# Designing a nanobody against a DUF2750 protein

The target was a DUF2750 domain-containing protein from Pseudomonadota. Its binding site combined helical surfaces, where hydrophobic and charged side chains lay together, with a short isoleucine-rich strand and nearby loops.

Target sequence: MNNMKILNVQSLNQVKRLDYFIRKVTDCEVIWGSYGESGWLLLSDKNGRKIVPFWPEKEFVNEYNVTHQYEYFPKKMDLYYFLDKWINGLTKDKINIAVFPVMGKESIIITPLELKDLLENELEQYE

The binder was a nanobody (VHH) of 113 residues, with three variable loops, CDR1 to CDR3, carried on a framework.

Starting sequence: DVQLVESGGGLVQPGGSLRLSCAASESTLSFYTMAWYRQGPGEQRELVAVILLNGMTLYADSVKGRFTISRDNAKNMVYLLMSNLRPEDTAVYYCNRFRSGPWGQGTQVTVSS

Backbone model:
């Protein structure tokens, strides 16, 4: 992926980033997170609720980690493993998901169940 | 199969308003992330607005601040309130589950001076 494509995709607003994310994650059947010594990157909202960010591609994790470059690295996860194991765990722990966050742009924060529904709806269209 | 019926389109002057409606005959729309799309003359169908299960709404830049997507679960309806309409909003508008098909006939909105 070249720098121009990275910039163009990063410039997308929320609705187009959601659209891109769903398509790309299901096309590739992988989901990307940010991983460091203490485990997966975990954020908090203003009320203290925990949020885990995910990205459609490795390069966007790197772009997000600019301020954390020595602590965190891109790490992929199999999409079906994510759907089978992580959705239930995140729901139990009351952790929401940030979909394709970009520094300086409005975030898309949804529940694990809602992300599961979006991804499964997309996967059903491939069958 | 769910059949979605769009309505509320028409001819309107620039600056005017319309409310589009989306109804389903055999499905509960509140279970789905729903979206409005539009297709102008000679153009590709484009995503206009999304309403997520948690109630969050997302918009294309071209309509943000002017259009409002909403749903009424009691009536099993999804709406698109369009304000400050412009000639470039002229299109057939479609309602569907986000990133799903098939498409209904849509409802024509024409913004003409």
């Amino acid at each position: 992926m070249n720098n121009m494509k990275i910039l163009n995709v990063q410039s997308l607003n929320q609705v187009k980033r959601l659209d891109y994310f769903i398509r790309k994650v299901t096309d590739c059947e992988v989901i990307w997170g940010s991983y460091g010594e203490s485990g997966w990157l975990l954020l908090s909202d203003k009320n203290g609720r925990k949020i885990v960010p995910f990205w459609p591609e490795k390069e966007f994790v790197n772009e997000y980690n600019v301020t954390h470059q020595y602590e965190y690295f891109p790490k992929k996860m199999d999409l079906y493993y994510f759907l089978d194991k992580w959705i239930n765990g995140l729901t139990k722990d009351k952790i929401n998901i940030a979909v394709f966050p970009v520094m300086g742009k409005e975030s898309i924060i949804i529940t694990p169940l809602e992300l599961k529904d979006l991804l499964e709806n997309e996967l059903e269209q491939y069958e | 199969d769910v059949q979605l019926v769009e309505s509320g389109g028409g001819l309107v002057q620039p600056g005017g308003s319309l409310r589009l409606s989306c109804a389903a005959s055999e499905s509960t729309l509140s279970f789905y992330t729903m979206a409005w799309y539009r297709q102008g003359p000679g153009e590709q169908r484009e995503l206009v607005a999304v309403i997520l299960l948690n109630g969050m709404t997302l918009y294309a830049d071209s309509v943000k601040g002017r259009f409002t997507i909403s749903r009424d679960n009691a009536k099993n309806m999804v709406y698109l309130l369009m304000s400050n309409l412009r000639p470039e909003d002229t299109a057939v508008y479609y309602c569907n589950r986000f990133r799903s098909g098939p498409w209904g006939q849509g409802t024509q909105v024409t913004v003409s001076s």

All structures and outcomes described here were computed, and none came from a binding experiment. Residues were numbered sequentially along each chain, without an antibody numbering scheme. Each mutant was made from the best nanobody so far, called the baseline, and compared with it.

## CDR2 beside a target helix and loop

Leu53Lys changed a CDR2 residue that rested against target Glu114 and hydrogen-bonded to it through the backbone. Predicted affinity was higher, and this mutant became the baseline. Lys53 kept both contacts and added a salt bridge to target Asp117. A positive charge probably suited this acidic patch well enough to offset the hydrogen bonds lost by binder Thr33 and Asn54.

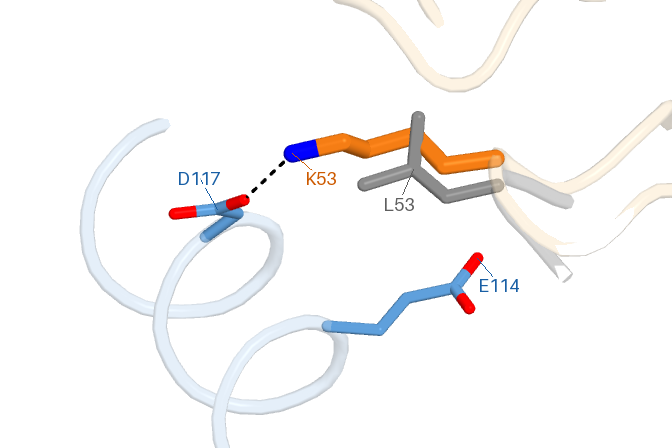
Leu53Lys beside target Glu114 and Asp117, with the old side chain gray, the new one orange and target residues blue. These views use one predicted model apiece and draw its polar contacts as dashes; the discussion ignores those that don't recur across predictions.

Further along CDR2, Tyr59Asn replaced a residue whose backbone hydrogen-bonded to target Asn13. Computed binding went down sharply, and the mutant could not be placed reliably on the target. A backbone bond does not require tyrosine, so that contact did not explain the loss.

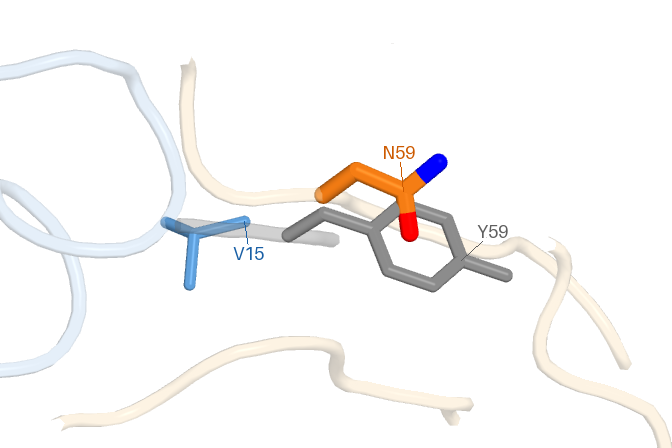
Tyr59Asn, shown with target Val15.

## The helical face

Arg99Asn altered a CDR3 residue that lay against target Asp19, Ile22, Arg23 and Glu122. The arginine formed salt bridges with both acids, despite the nearby positive charge of Arg23, and its backbone hydrogen-bonded to target Gln125. The mutation was predicted to weaken binding greatly. No dependable complex emerged, plausibly because a short, neutral asparagine could not replace those salt bridges.

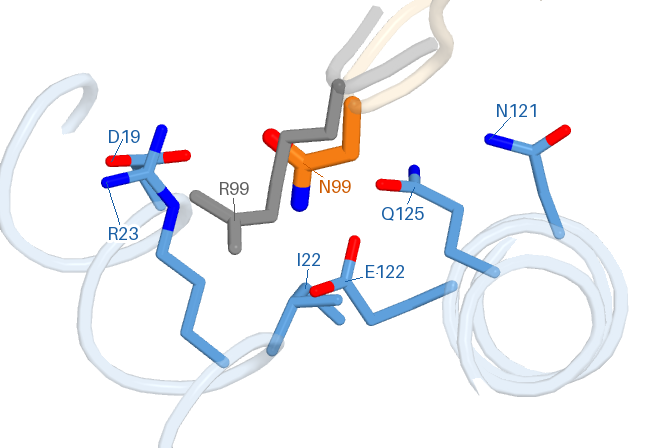
Arg99Asn among target Asp19, Ile22, Arg23, Asn121, Glu122 and Gln125.

In CDR1, Thr33Ile enlarged a side chain that touched target Leu118. The modelled interaction got weaker. Ile33 reached target Asp117 and Asn121 as well, and binder Leu52 and Met56 gained contacts. However, binder Val50 and Leu58 both lost their hold on target Val15, and Leu58 also left target Gln14. The extra bulk may have shifted the nanobody, trading packing in one place for packing in another.

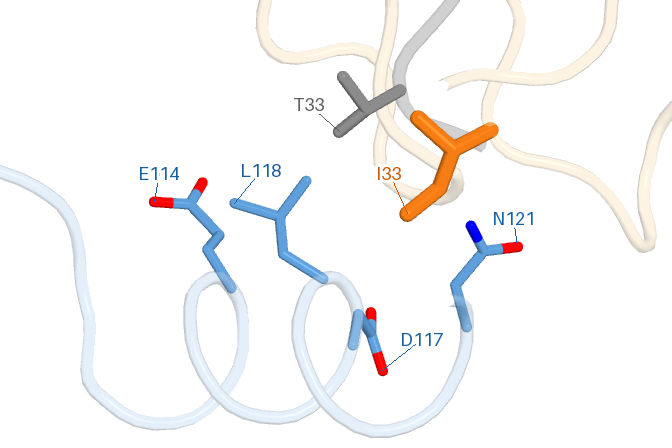
Thr33Ile near target Glu114, Asp117, Leu118 and Asn121.

Val50Met + Phe98Lys changed two hydrophobic contacts. Val50 in CDR2 touched target Val15, while Phe98 in CDR3 sat against target Leu18, Asp19 and Leu118 and made a backbone hydrogen bond to target Asn121. Predicted affinity was far lower, with no trustworthy arrangement of the two proteins. Placing a charge against two leucines was a likely cost, although the longer methionine could also have contributed.

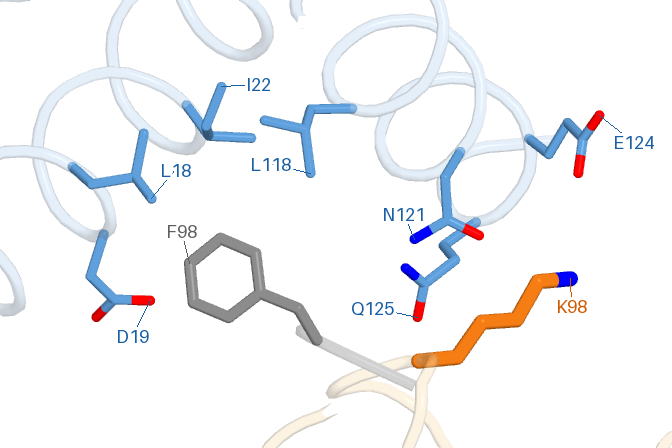
Phe98Lys overlaid on the baseline pose, with target residues including Leu18, Asp19, Leu118 and Asn121.

## Where the target's strand meets its helices

Leu52Thr put a smaller, polar side chain at a CDR2 position that only grazed target Leu18, Ile110 and Glu114. Computed binding went down steeply, and the nanobody's placement became uncertain. Such light contacts hardly explained so large an effect; leucine perhaps helped to shape the loop or shield the hydrophobic surface nearby.

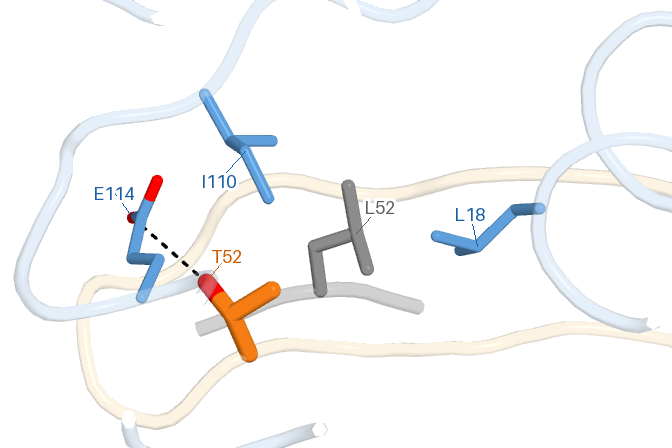
Leu52Thr with target Leu18, Ile110 and Glu114.

Leu52Glu introduced an acid at the same lightly touching position. The modelled interaction got much weaker, again without a reliable complex. Repulsion from target Glu114 was possible, but neutral threonine had also fared badly, so the loss of a sizeable hydrophobic side chain was the simpler shared explanation.

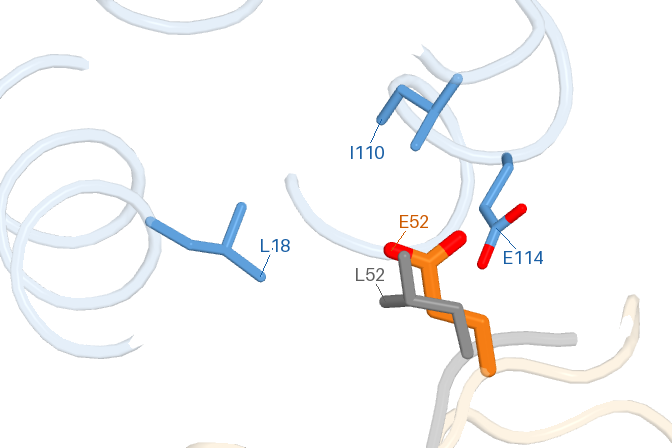
Leu52Glu overlaid on the baseline pose beside target Leu18, Ile110 and Glu114.

Lys53Tyr + Arg97His replaced the lysine that contacted target Glu114 and Asp117, along with a CDR3 arginine that hydrogen-bonded to target Asn121. Together they were predicted to weaken binding severely, and no convincing binding geometry was found. Tyrosine could not supply the salt bridge to Asp117, which may have mattered, but the effects of the two mutations could not be separated.

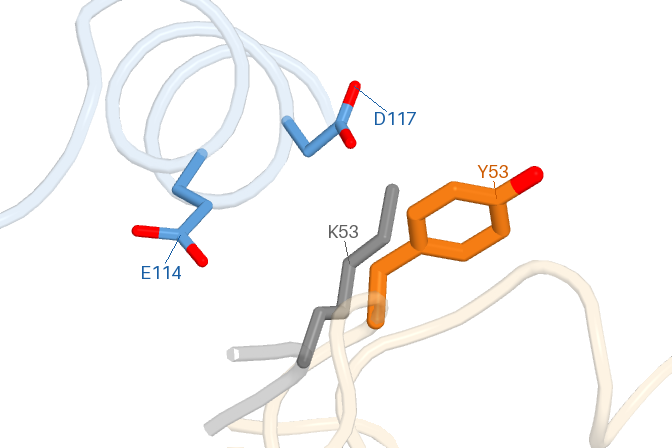
Lys53Tyr beside target Glu114 and Asp117.

In Met56Gln + Ser100Gly, the CDR2 methionine had only brushed target Gln14, Ser107, Ile108 and Ile109, while the CDR3 serine had hydrogen-bonded to target Asn121. Computed binding went up, and both mutations joined Leu53Lys in the baseline.

Gln56 hydrogen-bonded to the backbone of target Ile109, whereas Gly100 merely skimmed target Gln125. Elsewhere, binder Lys64 gained a salt bridge to target Glu106, binder Leu58 left target Val15, and binder Tyr59 and Asp61 lost hydrogen bonds to target Asn13. An amide is a natural partner for exposed strand backbone and may have helped, although neither mutation was tested alone.

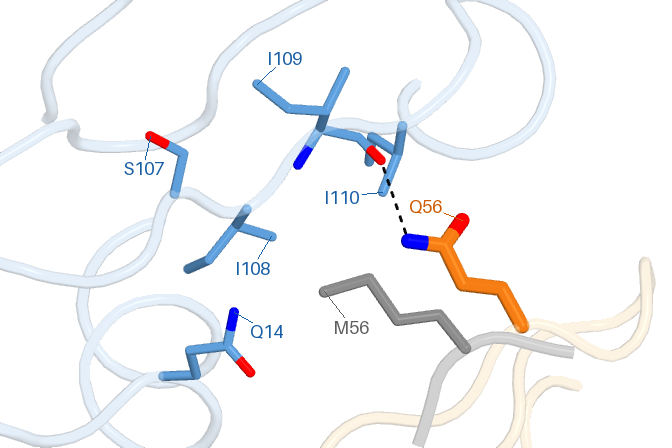
Met56Gln alongside target Gln14, Ser107, Ile108, Ile109 and Ile110.

Asn54Asp changed a CDR2 residue that leaned on target Glu114 and made a backbone hydrogen bond to it. Predicted affinity was lower than for the new baseline. Asp54 lost both contacts and placed its negative charge near the glutamate. Since the two side chains are almost the same shape, repulsion probably disrupted the fit.

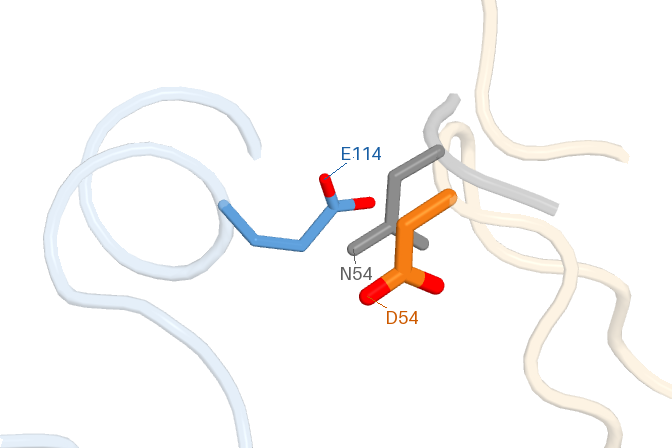
Asn54Asp next to target Glu114.

Leu52Arg replaced a leucine that, in this baseline, packed against target Ile110 and Glu114. The modelled interaction became far weaker, and the nanobody had no well-defined position. Even a charge complementary to Glu114 did not substitute for leucine, reinforcing the inference that this position needed hydrophobic packing.

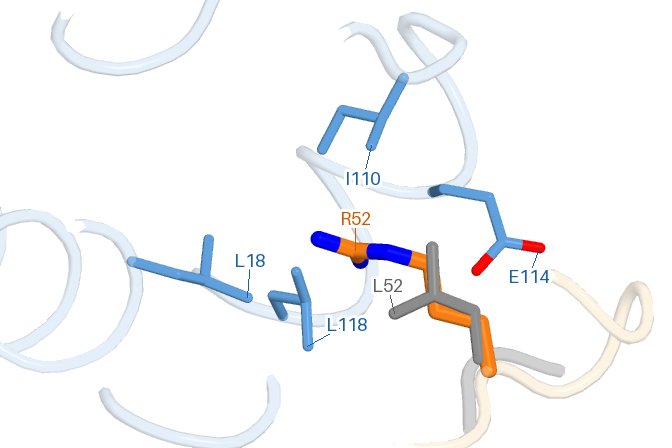
Leu52Arg overlaid on the baseline pose with target Leu18, Ile110, Glu114 and Leu118.

## CDR3 and its neighbouring loops

Arg99Pro removed the arginine that bridged target Asp19 and Glu122. Computed binding went down markedly. Pro99 made only glancing contacts, and although binder Thr33 regained a hydrogen bond to target Glu114, binder Asn54 lost its contacts there. Like asparagine, proline lacked the reach and charge that this position seemed to need, and its ring may also have constrained the loop.

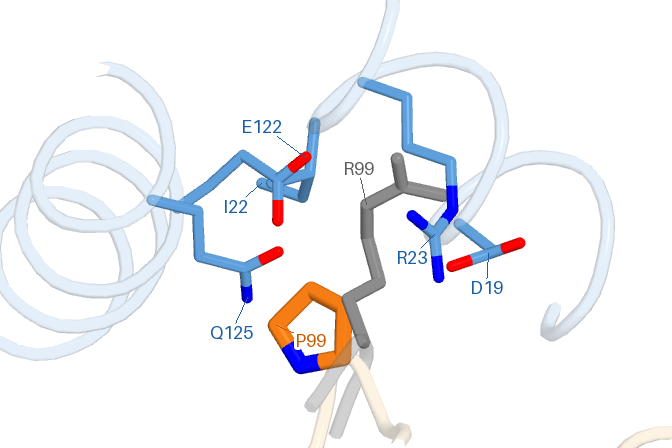
Arg99Pro among target Asp19, Ile22, Arg23, Glu122 and Gln125.

Phe31Gly removed a CDR1 aromatic ring that had no persistent contact with the target. The mutation was predicted to strengthen binding and was carried into the baseline. Gly31 made no lasting contact either, so the interface offered no direct explanation. Glycine might have allowed the loop to settle more comfortably.

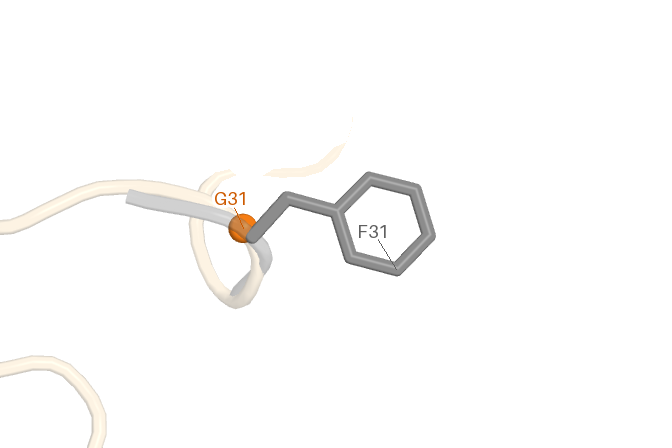
Phe31Gly, with no target residue close enough to be drawn.

Lys53Arg + Arg99His changed two salt-bridging residues, the first paired with target Asp117 and the second with target Asp19 and Glu122. Predicted affinity was much lower. Arg53 kept its salt bridge but no longer packed against Asp117. His99 preserved the old packing, yet offered its two acidic partners hydrogen bonds in place of salt bridges. Loss of that charge fitted the other results at position 99, though a cost from Arg53 could not be excluded.

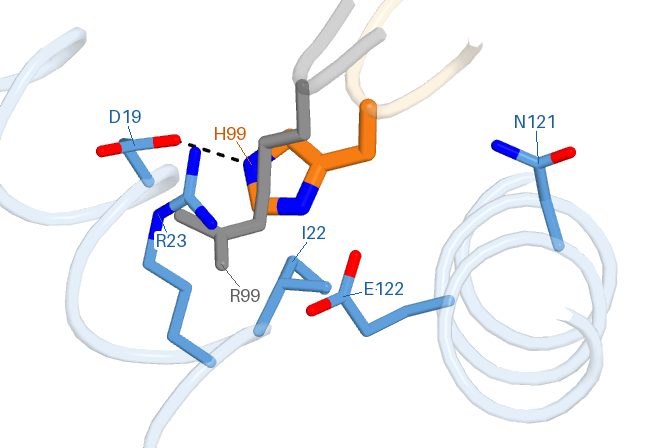
Arg99His with target Asp19, Ile22, Arg23, Asn121 and Glu122.

## CDR2 around target Glu114

Asn54Lys + Tyr59Ala replaced the asparagine held against target Glu114 and a tyrosine that by then only brushed target Gln14 and Val15. The pair was predicted to weaken binding substantially. Lys54 scarcely touched Glu114 despite its opposite charge, Ala59 remained peripheral, and binder Val50 lost contact with target Val15. Close fit may have mattered more than charge at position 54, but the earlier Tyr59Asn result suggested that removing the tyrosine could itself be costly.

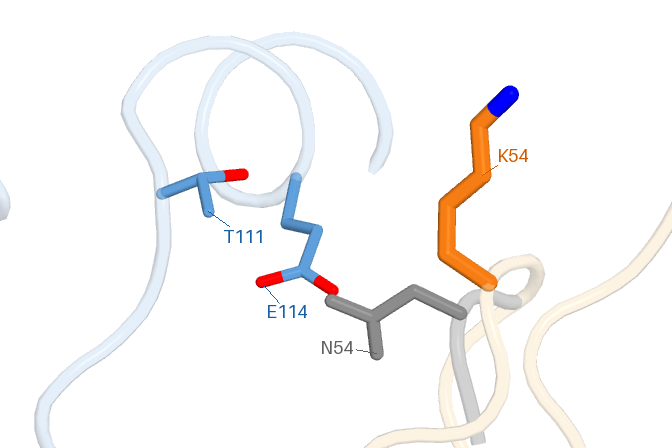
Asn54Lys near target Thr111 and Glu114.

Leu52Phe + Asn54Thr altered the leucine lying against target Ile110 and Glu114, together with the asparagine whose backbone bonded to that glutamate. The modelled interaction got weaker. Phe52 kept the packing and extended it to target Leu18, while Thr54 still touched Glu114 but hydrogen-bonded through its side chain instead. These contacts did not clearly explain the decline, although every replacement of Asn54 had lost the backbone bond.

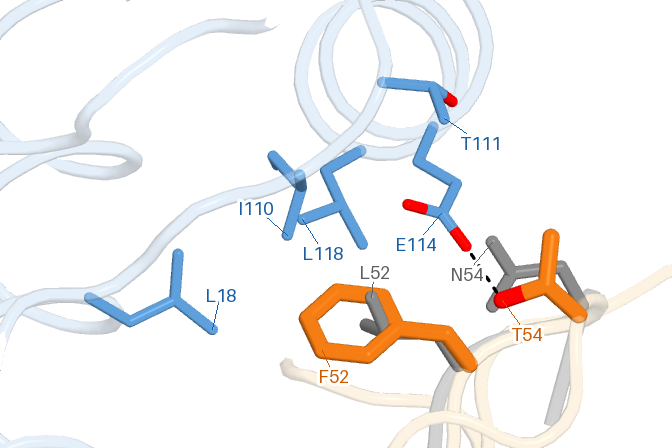
Leu52Phe + Asn54Thr with target Leu18, Ile110, Thr111, Glu114 and Leu118.

## The whole interface

The best design was Phe31Gly + Leu53Lys + Met56Gln + Ser100Gly. Its predicted affinity was far higher than that of the starting nanobody, and its interface was modelled with confidence.

Final sequence: DVQLVESGGGLVQPGGSLRLSCAASESTLSGYTMAWYRQGPGEQRELVAVILKNGQTLYADSVKGRFTISRDNAKNMVYLLMSNLRPEDTAVYYCNRFRGGPWGQGTQVTVSS

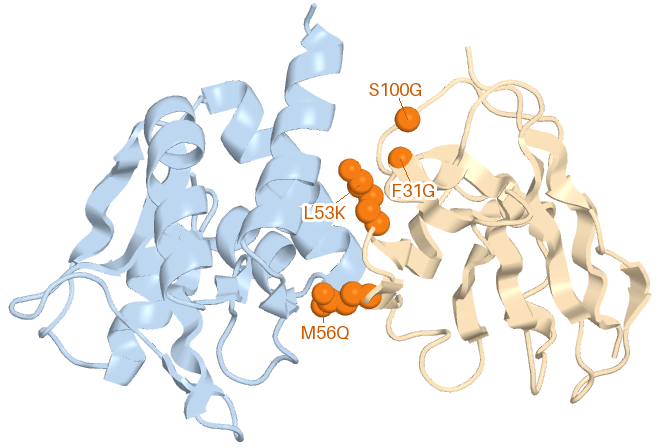
The final complex, with the target pale blue, the binder pale orange and the side chains that differ from the start as orange spheres.

The predictions favored a binder that met the target's helical acids with long, positive side chains: Arg99 for target Asp19 and Glu122, and Lys53 for target Asp117. They also favored keeping hydrophobic contacts, with Leu52 against target Ile110, Phe98 against target Leu18 and Leu118, and Leu47 and Val50 against target Val15. Neutral amides suited binder position 54, beside target Glu114, and probably position 56, beside the strand backbone. Among the residues tried, compact threonine was preferred at binder position 33, as were glycine at 31 and tyrosine at 59, the latter two for reasons the contacts did not reveal.

The changes to avoid, by the same predictions, were shorter, uncharged residues at binder position 99, polar or charged ones at 52, an acid at 54 and added bulk at 33. Extra contacts or a seemingly complementary charge did not by themselves raise predicted affinity.